Engineer: The target is a Fusobacterium dinitrogenase iron-molybdenum cofactor biosynthesis domain-containing protein: MKKVVAFPTRDGVNIEKHFGHSDKFFICVIENGVVSAQGITEELEKAHGAAAKLLKEKDVNVVITGHIASTVFEAIKNNGAEIIFGAEGNIEDAIKAYIQGTIVCKGKEEYVHHYTDHSHGECCKAK

The starting nanobody is: QVQLQESGGGLVQAGGSLRLSCAASGNISGYASLGWYRQAPGKEREFVAAIFRRGLTSYADSVKGRFTISRDNAKNTVYLQMNSLKPEDTAVYYCASPLNGYWGQGTQVTVSS

Predicted structure:
């Protein structure tokens, strides 16, 4: 069984806590519990829908992420990909957990967020 | 761009050992892992082993227990220690990060019976 798994990232090492803060993906191919290929994508274009487009172009079946905007979540679901929420930390640890079947998908209500177009930065004002 | 250069191939008798090296240069901060792939005459290229920046390793079933992948970060070099070699291990071995499109030129390993 072949899975193409993507992790939103900036440093190629850690999963970004918020999908929208990432500028690239770590992608790996997992076949029968073995990572048979891996790589880091080019940086995302600063265009609406760029993330979902890149994921589709790379034939991604599974996205493992932390928090995510609802519009991006729906775009990825429309590609037909599975989404696992609430992951954090090191990508290599997440790959191991995914292969072992111990990775936990957290609740959609906590990790999928609705934002207005003009207020996304306002939702993050605690910074 | 990343450039990959393999070395360490050669002729060895069955049961013997070889150690392959892959020296990486260029913008190496952009890759998270390197792997070894091999292609025997008349066959498709197949995965052998990979190592990630934090030490996660992955091996094809056909080489588990015989091959060991390791890394020297100071030298930007990945190694493949191949023990208990068999004639079916005969192939050109490539160092690669295939989803990024980076491939070495390959090194020949020949295992005689």

Where do they meet?

Analyst: Mainly along the target's strands, at Phe26, Ile27, Val29 and Val34 through Ile40. Numbering is sequential along each chain, and residues are the binder's unless I say target. Framework Phe47 covers target Val34 to Ser36, while Tyr37 hydrogen-bonds to the backbone there. Ala32 and Ser33 in CDR1, Phe52 in CDR2 and Leu99 in CDR3 rest against the strands, and CDR2 also reaches target Glu92. All structures and binding effects here are computed, not measured.

Engineer: In the first trial, is Ser33→Thr + Ser97→Asn predicted to bind more strongly or more weakly?

Analyst: More weakly. Ser33 hydrogen-bonds to target Gln38, which CDR3's Ser97 grazes. The larger replacements may crowd that spot, but the variant has no reliable pose.

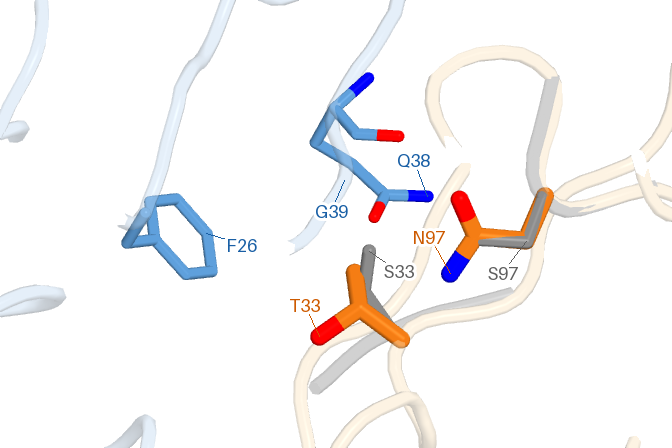
Ser33→Thr + Ser97→Asn on the earlier pose, with old side chains gray, new ones orange, and target Phe26, Gln38 and Gly39 blue. In every panel, a dashed line is a polar contact in that particular model; the text follows the consensus of the predictions, so the two can differ.

Engineer: After Ala32→Tyr + Tyr59→Val + Pro98→Tyr, does predicted binding go down?

Analyst: Yes, and placement becomes uncertain. Ala32 sits against target Phe26 and Ile40, where tyrosine may not fit. Tyr59 and Pro98 contribute little contact, though their swaps could matter too.

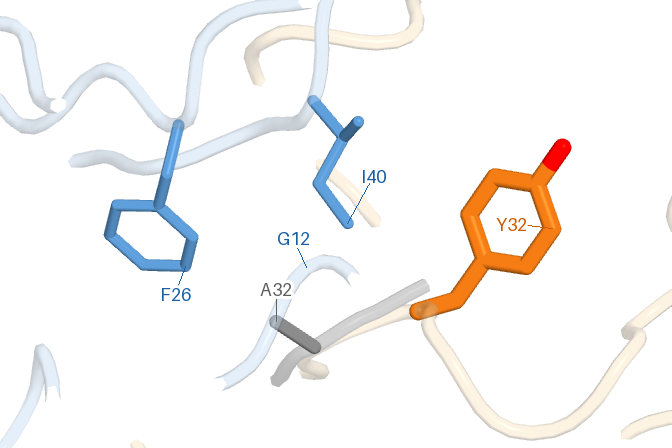
Ala32→Tyr on the earlier pose, near target Phe26 and Ile40.

Engineer: Is modelled binding diminished with Phe52→Tyr + Pro98→Leu + Leu99→Gln?

Analyst: Yes, with no dependable pose. Phe52 touches target Phe26 and Val35, and Leu99 target Ile27 and Val29. Polar groups may suit these greasy patches poorly, and losing proline could loosen CDR3.

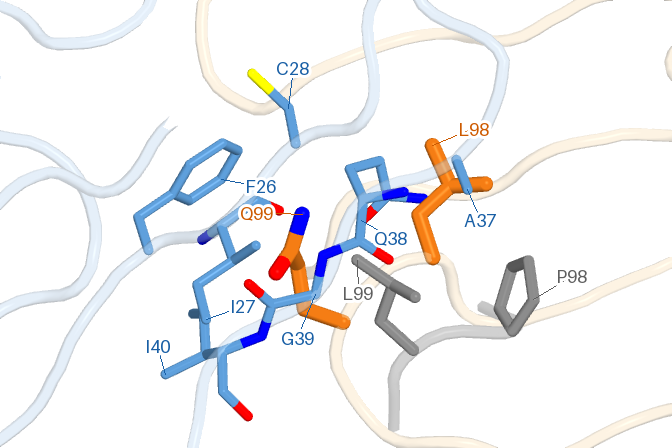
Pro98→Leu + Leu99→Gln on the earlier pose, near target Ile27 and Ala37.

Engineer: Does Arg53→Lys + Gly55→Ala improve or spoil expected binding?

Analyst: Seemingly neither, so the starting design remains the template. In CDR2, Lys53 keeps the charge and turns glancing contacts into packing against target Val13 and a backbone hydrogen bond to target Glu92. Position 55 stays peripheral.

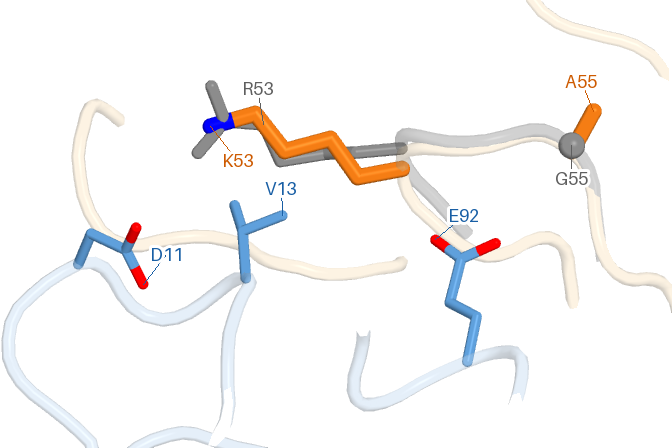
Arg53→Lys + Gly55→Ala beside target Asp11, Val13 and Glu92.

Engineer: Stronger or weaker for Ser58→Asp + Ala96→Met?

Analyst: Predicted weaker, without a clear pose. CDR2's Ser58 hydrogen-bonds to the backbone of target Val35, and aspartate may be unable to take over from its hydroxyl. Ala96 has no stable contact, but methionine could act indirectly.

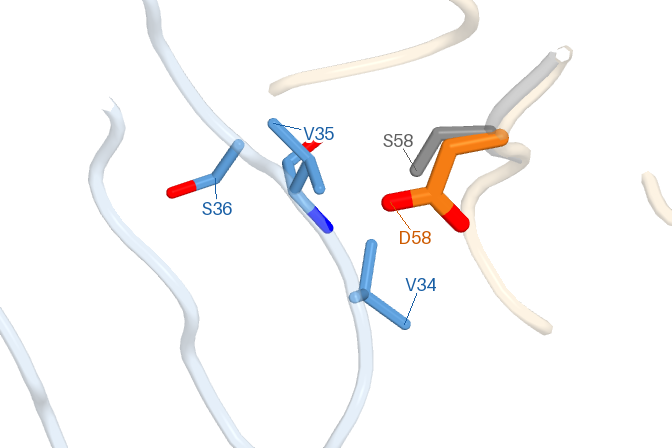
Ser58→Asp on the earlier pose, near target Val34, Val35 and Ser36.

Engineer: Does binding drop after Arg53→His + Ser58→Asp?

Analyst: In the prediction, yes, and the pose is again unresolved. Arg53 only brushes the target. Both trials with Asp58 lose ground, which suggests serine's hydrogen bond matters, although neither isolates it.

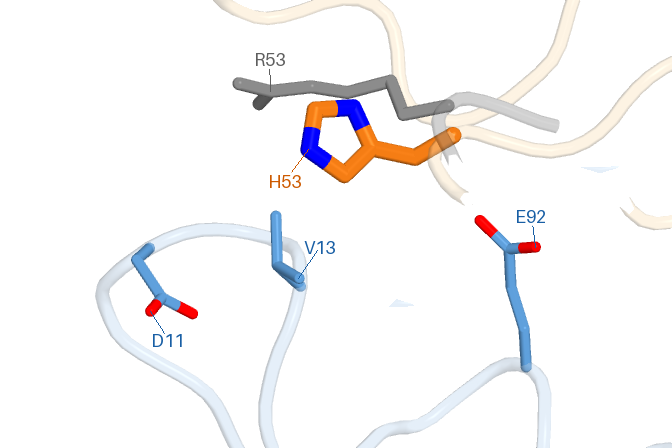
Arg53→His on the earlier pose, near target Asp11, Val13 and Glu92.

Engineer: Does Arg53→Ile diminish computed binding?

Analyst: No, it enhances it, and this becomes the template. Arginine skims target Asp11, Val13 and Glu92, while isoleucine makes no lasting contact. Ala32 and Phe52 also leave target Phe26, and Leu56 loses its bond to target Glu92. The contacts don't explain the gain.

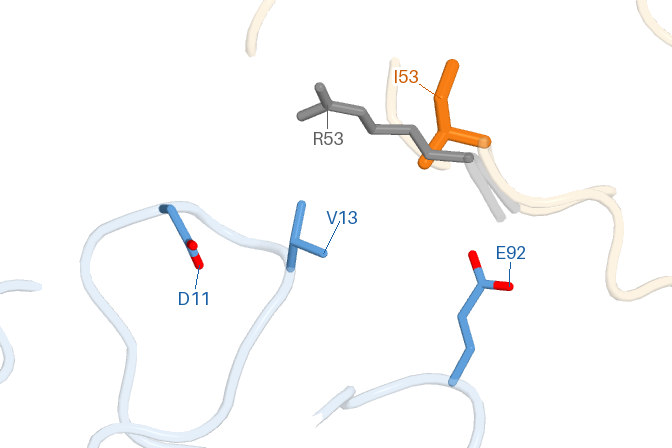
Arg53→Ile beside target Asp11, Val13 and Glu92.

Engineer: Does Phe52→Gly help or harm?

Analyst: It harms predicted binding, leaving no trustworthy pose. Glycine removes the ring lying against target Val35 and Gln38 and adds flexibility. This lone swap suggests that position 52 needs a side chain to fill that space.

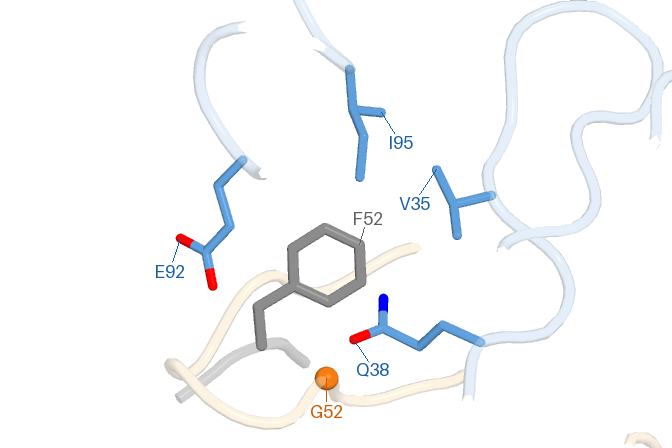
Phe52→Gly beside target Val35 and Gln38.

Engineer: Which word fits predicted binding with Pro98→Asp, stronger or weaker?

Analyst: Weaker. Proline grazes target Ala37, and aspartate grazes target Gln38 as well. CDR2 actually gains contacts with target Phe26 and Glu92, so the cost may lie in added charge or lost loop rigidity.

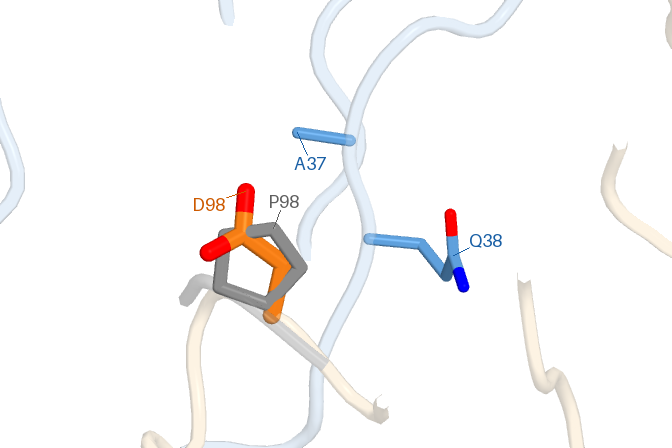
Pro98→Asp beside target Ala37 and Gln38.

Engineer: After Leu34→Ile + Ser97→Gly + Asp at position 100, that is Asn100→Asp, does modelled binding fall?

Analyst: Yes, steeply, and no convincing pose emerges. None of these residues consistently touches the target in the template, so contacts offer no explanation. Altered support for the loops is one possibility.

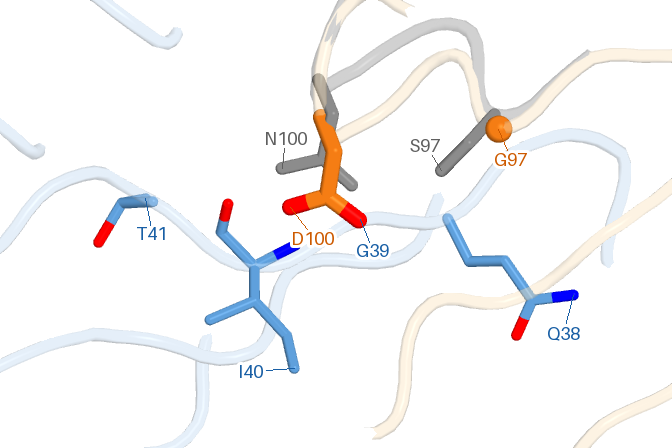
Ser97→Gly + Asn100→Asp on the earlier pose, near target Gln38 through Thr41.

Engineer: Is expected binding diminished by Ala32→Asn + Phe52→Leu + Arg54→Gly?

Analyst: No, it is greatly enhanced, and all three join the template. Position 32, previously out of contact, gains a backbone hydrogen bond to target Gln38, as does Ile51. Leu52 keeps target Val35 and Gln38 and adds target Phe26 and Glu92. The backbones of Ile53, Gly54 and Gly55 now bond to that glutamate. Smaller side chains may let CDR2 settle closer, but no single swap can take the credit.

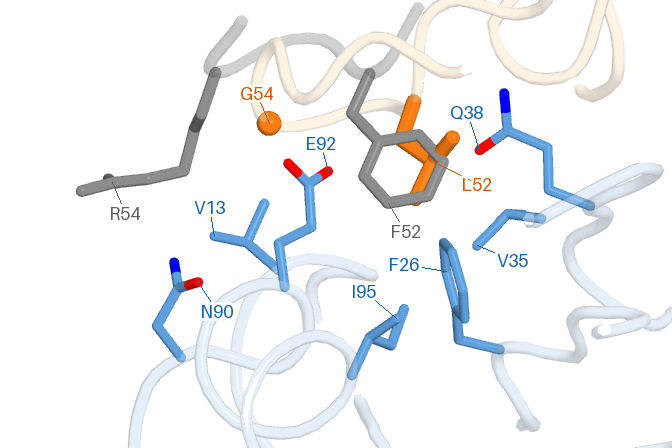
Phe52→Leu + Arg54→Gly beside target Phe26, Val35, Gln38 and Glu92.

Engineer: Does Leu34→Asn + Leu52→Ile + Tyr59→Phe improve or spoil predicted binding?

Analyst: It spoils it badly, and placement is unreliable. Leu34 and Tyr59 hardly reach the target, whereas Leu52 is well packed. Isoleucine's earlier branching may disturb that fit, or polar Asn34 may unsettle the nanobody's core.

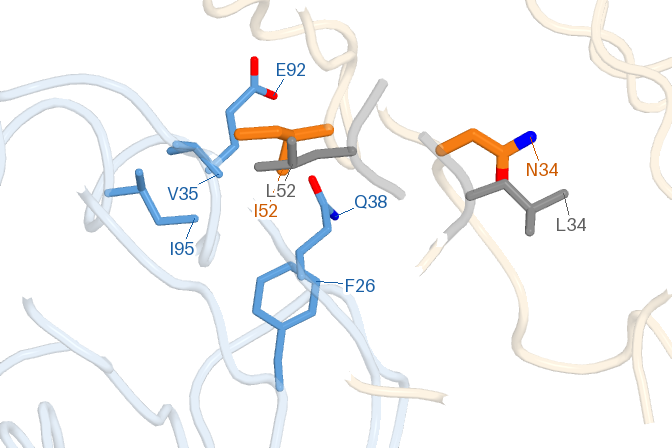
Leu34→Asn + Leu52→Ile with target Phe26, Val35 and Gln38.

Engineer: Stronger or weaker with Ile53→Val + Leu56→Phe + Leu99→Phe?

Analyst: Much weaker, as modelled. Position 53 trades target Phe26 and backbone bonds to target Gln38 and Glu92 for target Val13, and Asn32 loses its backbone bond. Both phenylalanines retain the leucines' contacts, with Phe99 adding target Gly39 and Lys58. The losses apparently outweigh those additions.

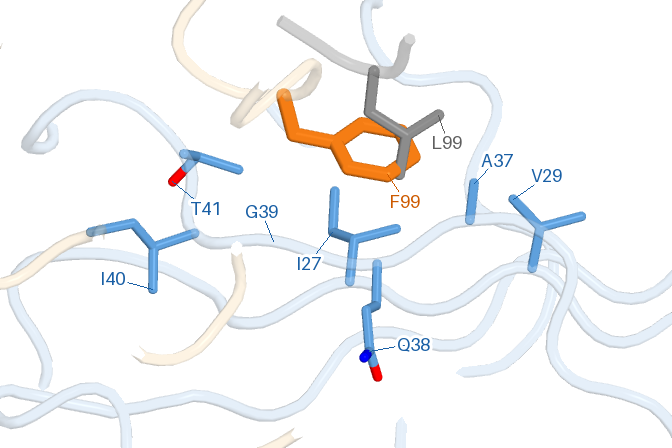
Leu99→Phe beside target Ile27, Val29 and Ala37.

Engineer: Does computed binding go down after Tyr31→Leu + Asn100→Asp?

Analyst: No, it goes up, and the template takes both swaps. Asn100 only skims target Ile40, and neither new residue holds a contact, but the pose shifts. Asn32 now meets target Gly39 and bonds to target Ile40's backbone, while Ser33 reaches target Ala37. Asn32 and Ile51 give up their backbone bonds to target Gln38, and Leu52 leaves target Glu92. The benefit looks indirect.

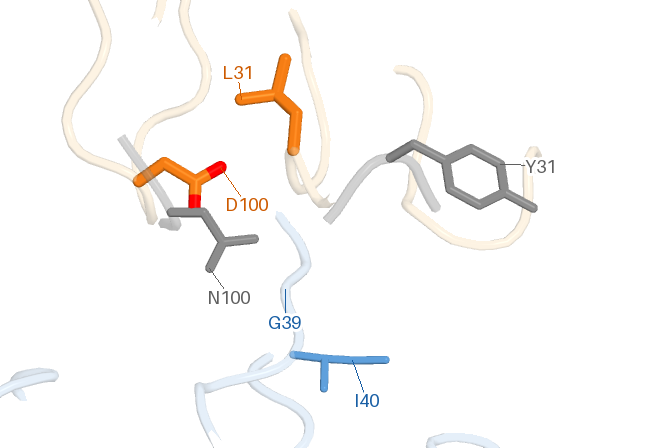
Tyr31→Leu + Asn100→Asp with target Gly39 and Ile40.

Engineer: Is predicted binding diminished with Asn32→Val + Leu52→Thr?

Analyst: Yes, severely, with no settled pose. Valine cannot make asparagine's side-chain bond to target Ile40, and threonine offers less nonpolar surface to target Val35 and Ala37. Either could be responsible.

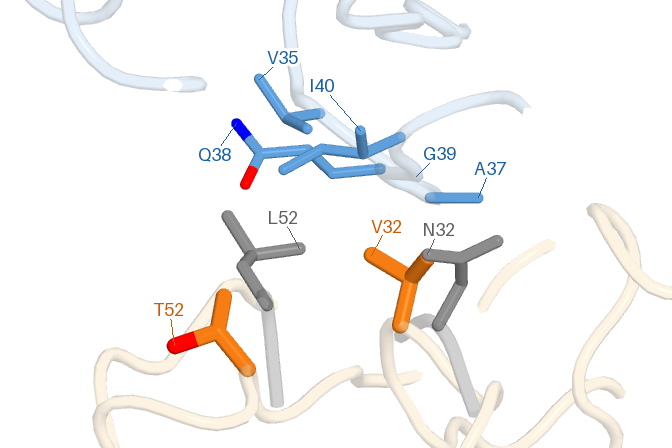
Asn32→Val + Leu52→Thr on the earlier pose, near target Val35, Ala37 and Ile40.

Engineer: Does Leu99→Val help or hurt expected binding?

Analyst: Apparently neither, so the template keeps leucine. Valine retains target Ile27 and Gln38, loses target Val29 and Ala37, and adds target Gly39 and a backbone bond to target Lys58. Ser33 and Phe47 shed some packing. The changes seem to balance.

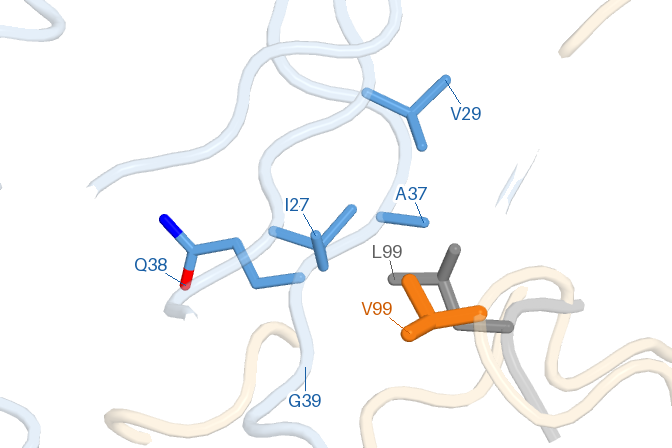
Leu99→Val beside target Ile27, Val29 and Gly39.

Engineer: And Leu52→Val + Leu99→Phe, stronger or weaker?

Analyst: Predicted far weaker, with no credible pose. Both leucines lie against target Ala37 and Gln38. Valine may be too short at 52, or phenylalanine too bulky at 99.

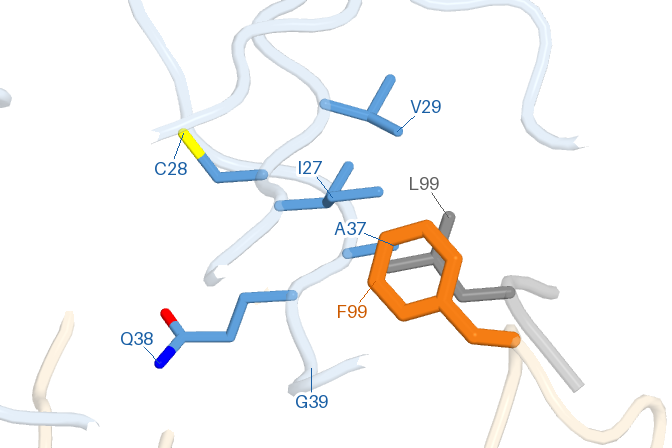
Leu99→Phe beside target Ile27, Val29, Ala37 and Gln38.

Engineer: Which design is best overall?

Analyst: The one carrying Tyr31→Leu + Ala32→Asn + Phe52→Leu + Arg53→Ile + Arg54→Gly + Asn100→Asp. Its interface is confidently modelled, and its predicted binding is far better than at the start: QVQLQESGGGLVQAGGSLRLSCAASGNISGLNSLGWYRQAPGKEREFVAAILIGGLTSYADSVKGRFTISRDNAKNTVYLQMNSLKPEDTAVYYCASPLDGYWGQGTQVTVSS

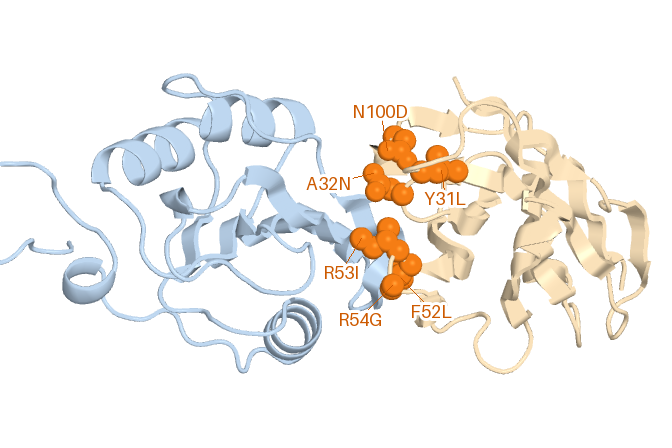
The final complex, with the target pale blue, the binder pale orange and changed side chains as orange spheres.

Engineer: What does this target want from a binder?

Analyst: The predictions favor hydrogen bonds to its strand backbone, flanked by nonpolar packing. Asn32, Ser33, Tyr37 and Ser58 bond to target Ile40, Gln38, Ser36 and Val35, respectively. Phe47 covers target Val34 to Ser36, Leu52 target Val35, Ala37 and Gln38, and Ile53 target Phe26 and Ile40. Pro98 rests on target Ala37, and Leu99 reaches target Ile27 and Val29.

They prefer leucine at 52, isoleucine over arginine at 53, and leucine or valine at 99. Leu31, Asn32, Leu52, Gly54 and Asp100 are supported only in combinations.

They disfavor glycine at 52 and aspartate at 98. Less certainly, since other swaps come along, they argue against beta-branched residues at 52, aspartate at 58, tyrosine or valine at 32, and glutamine or phenylalanine at 99.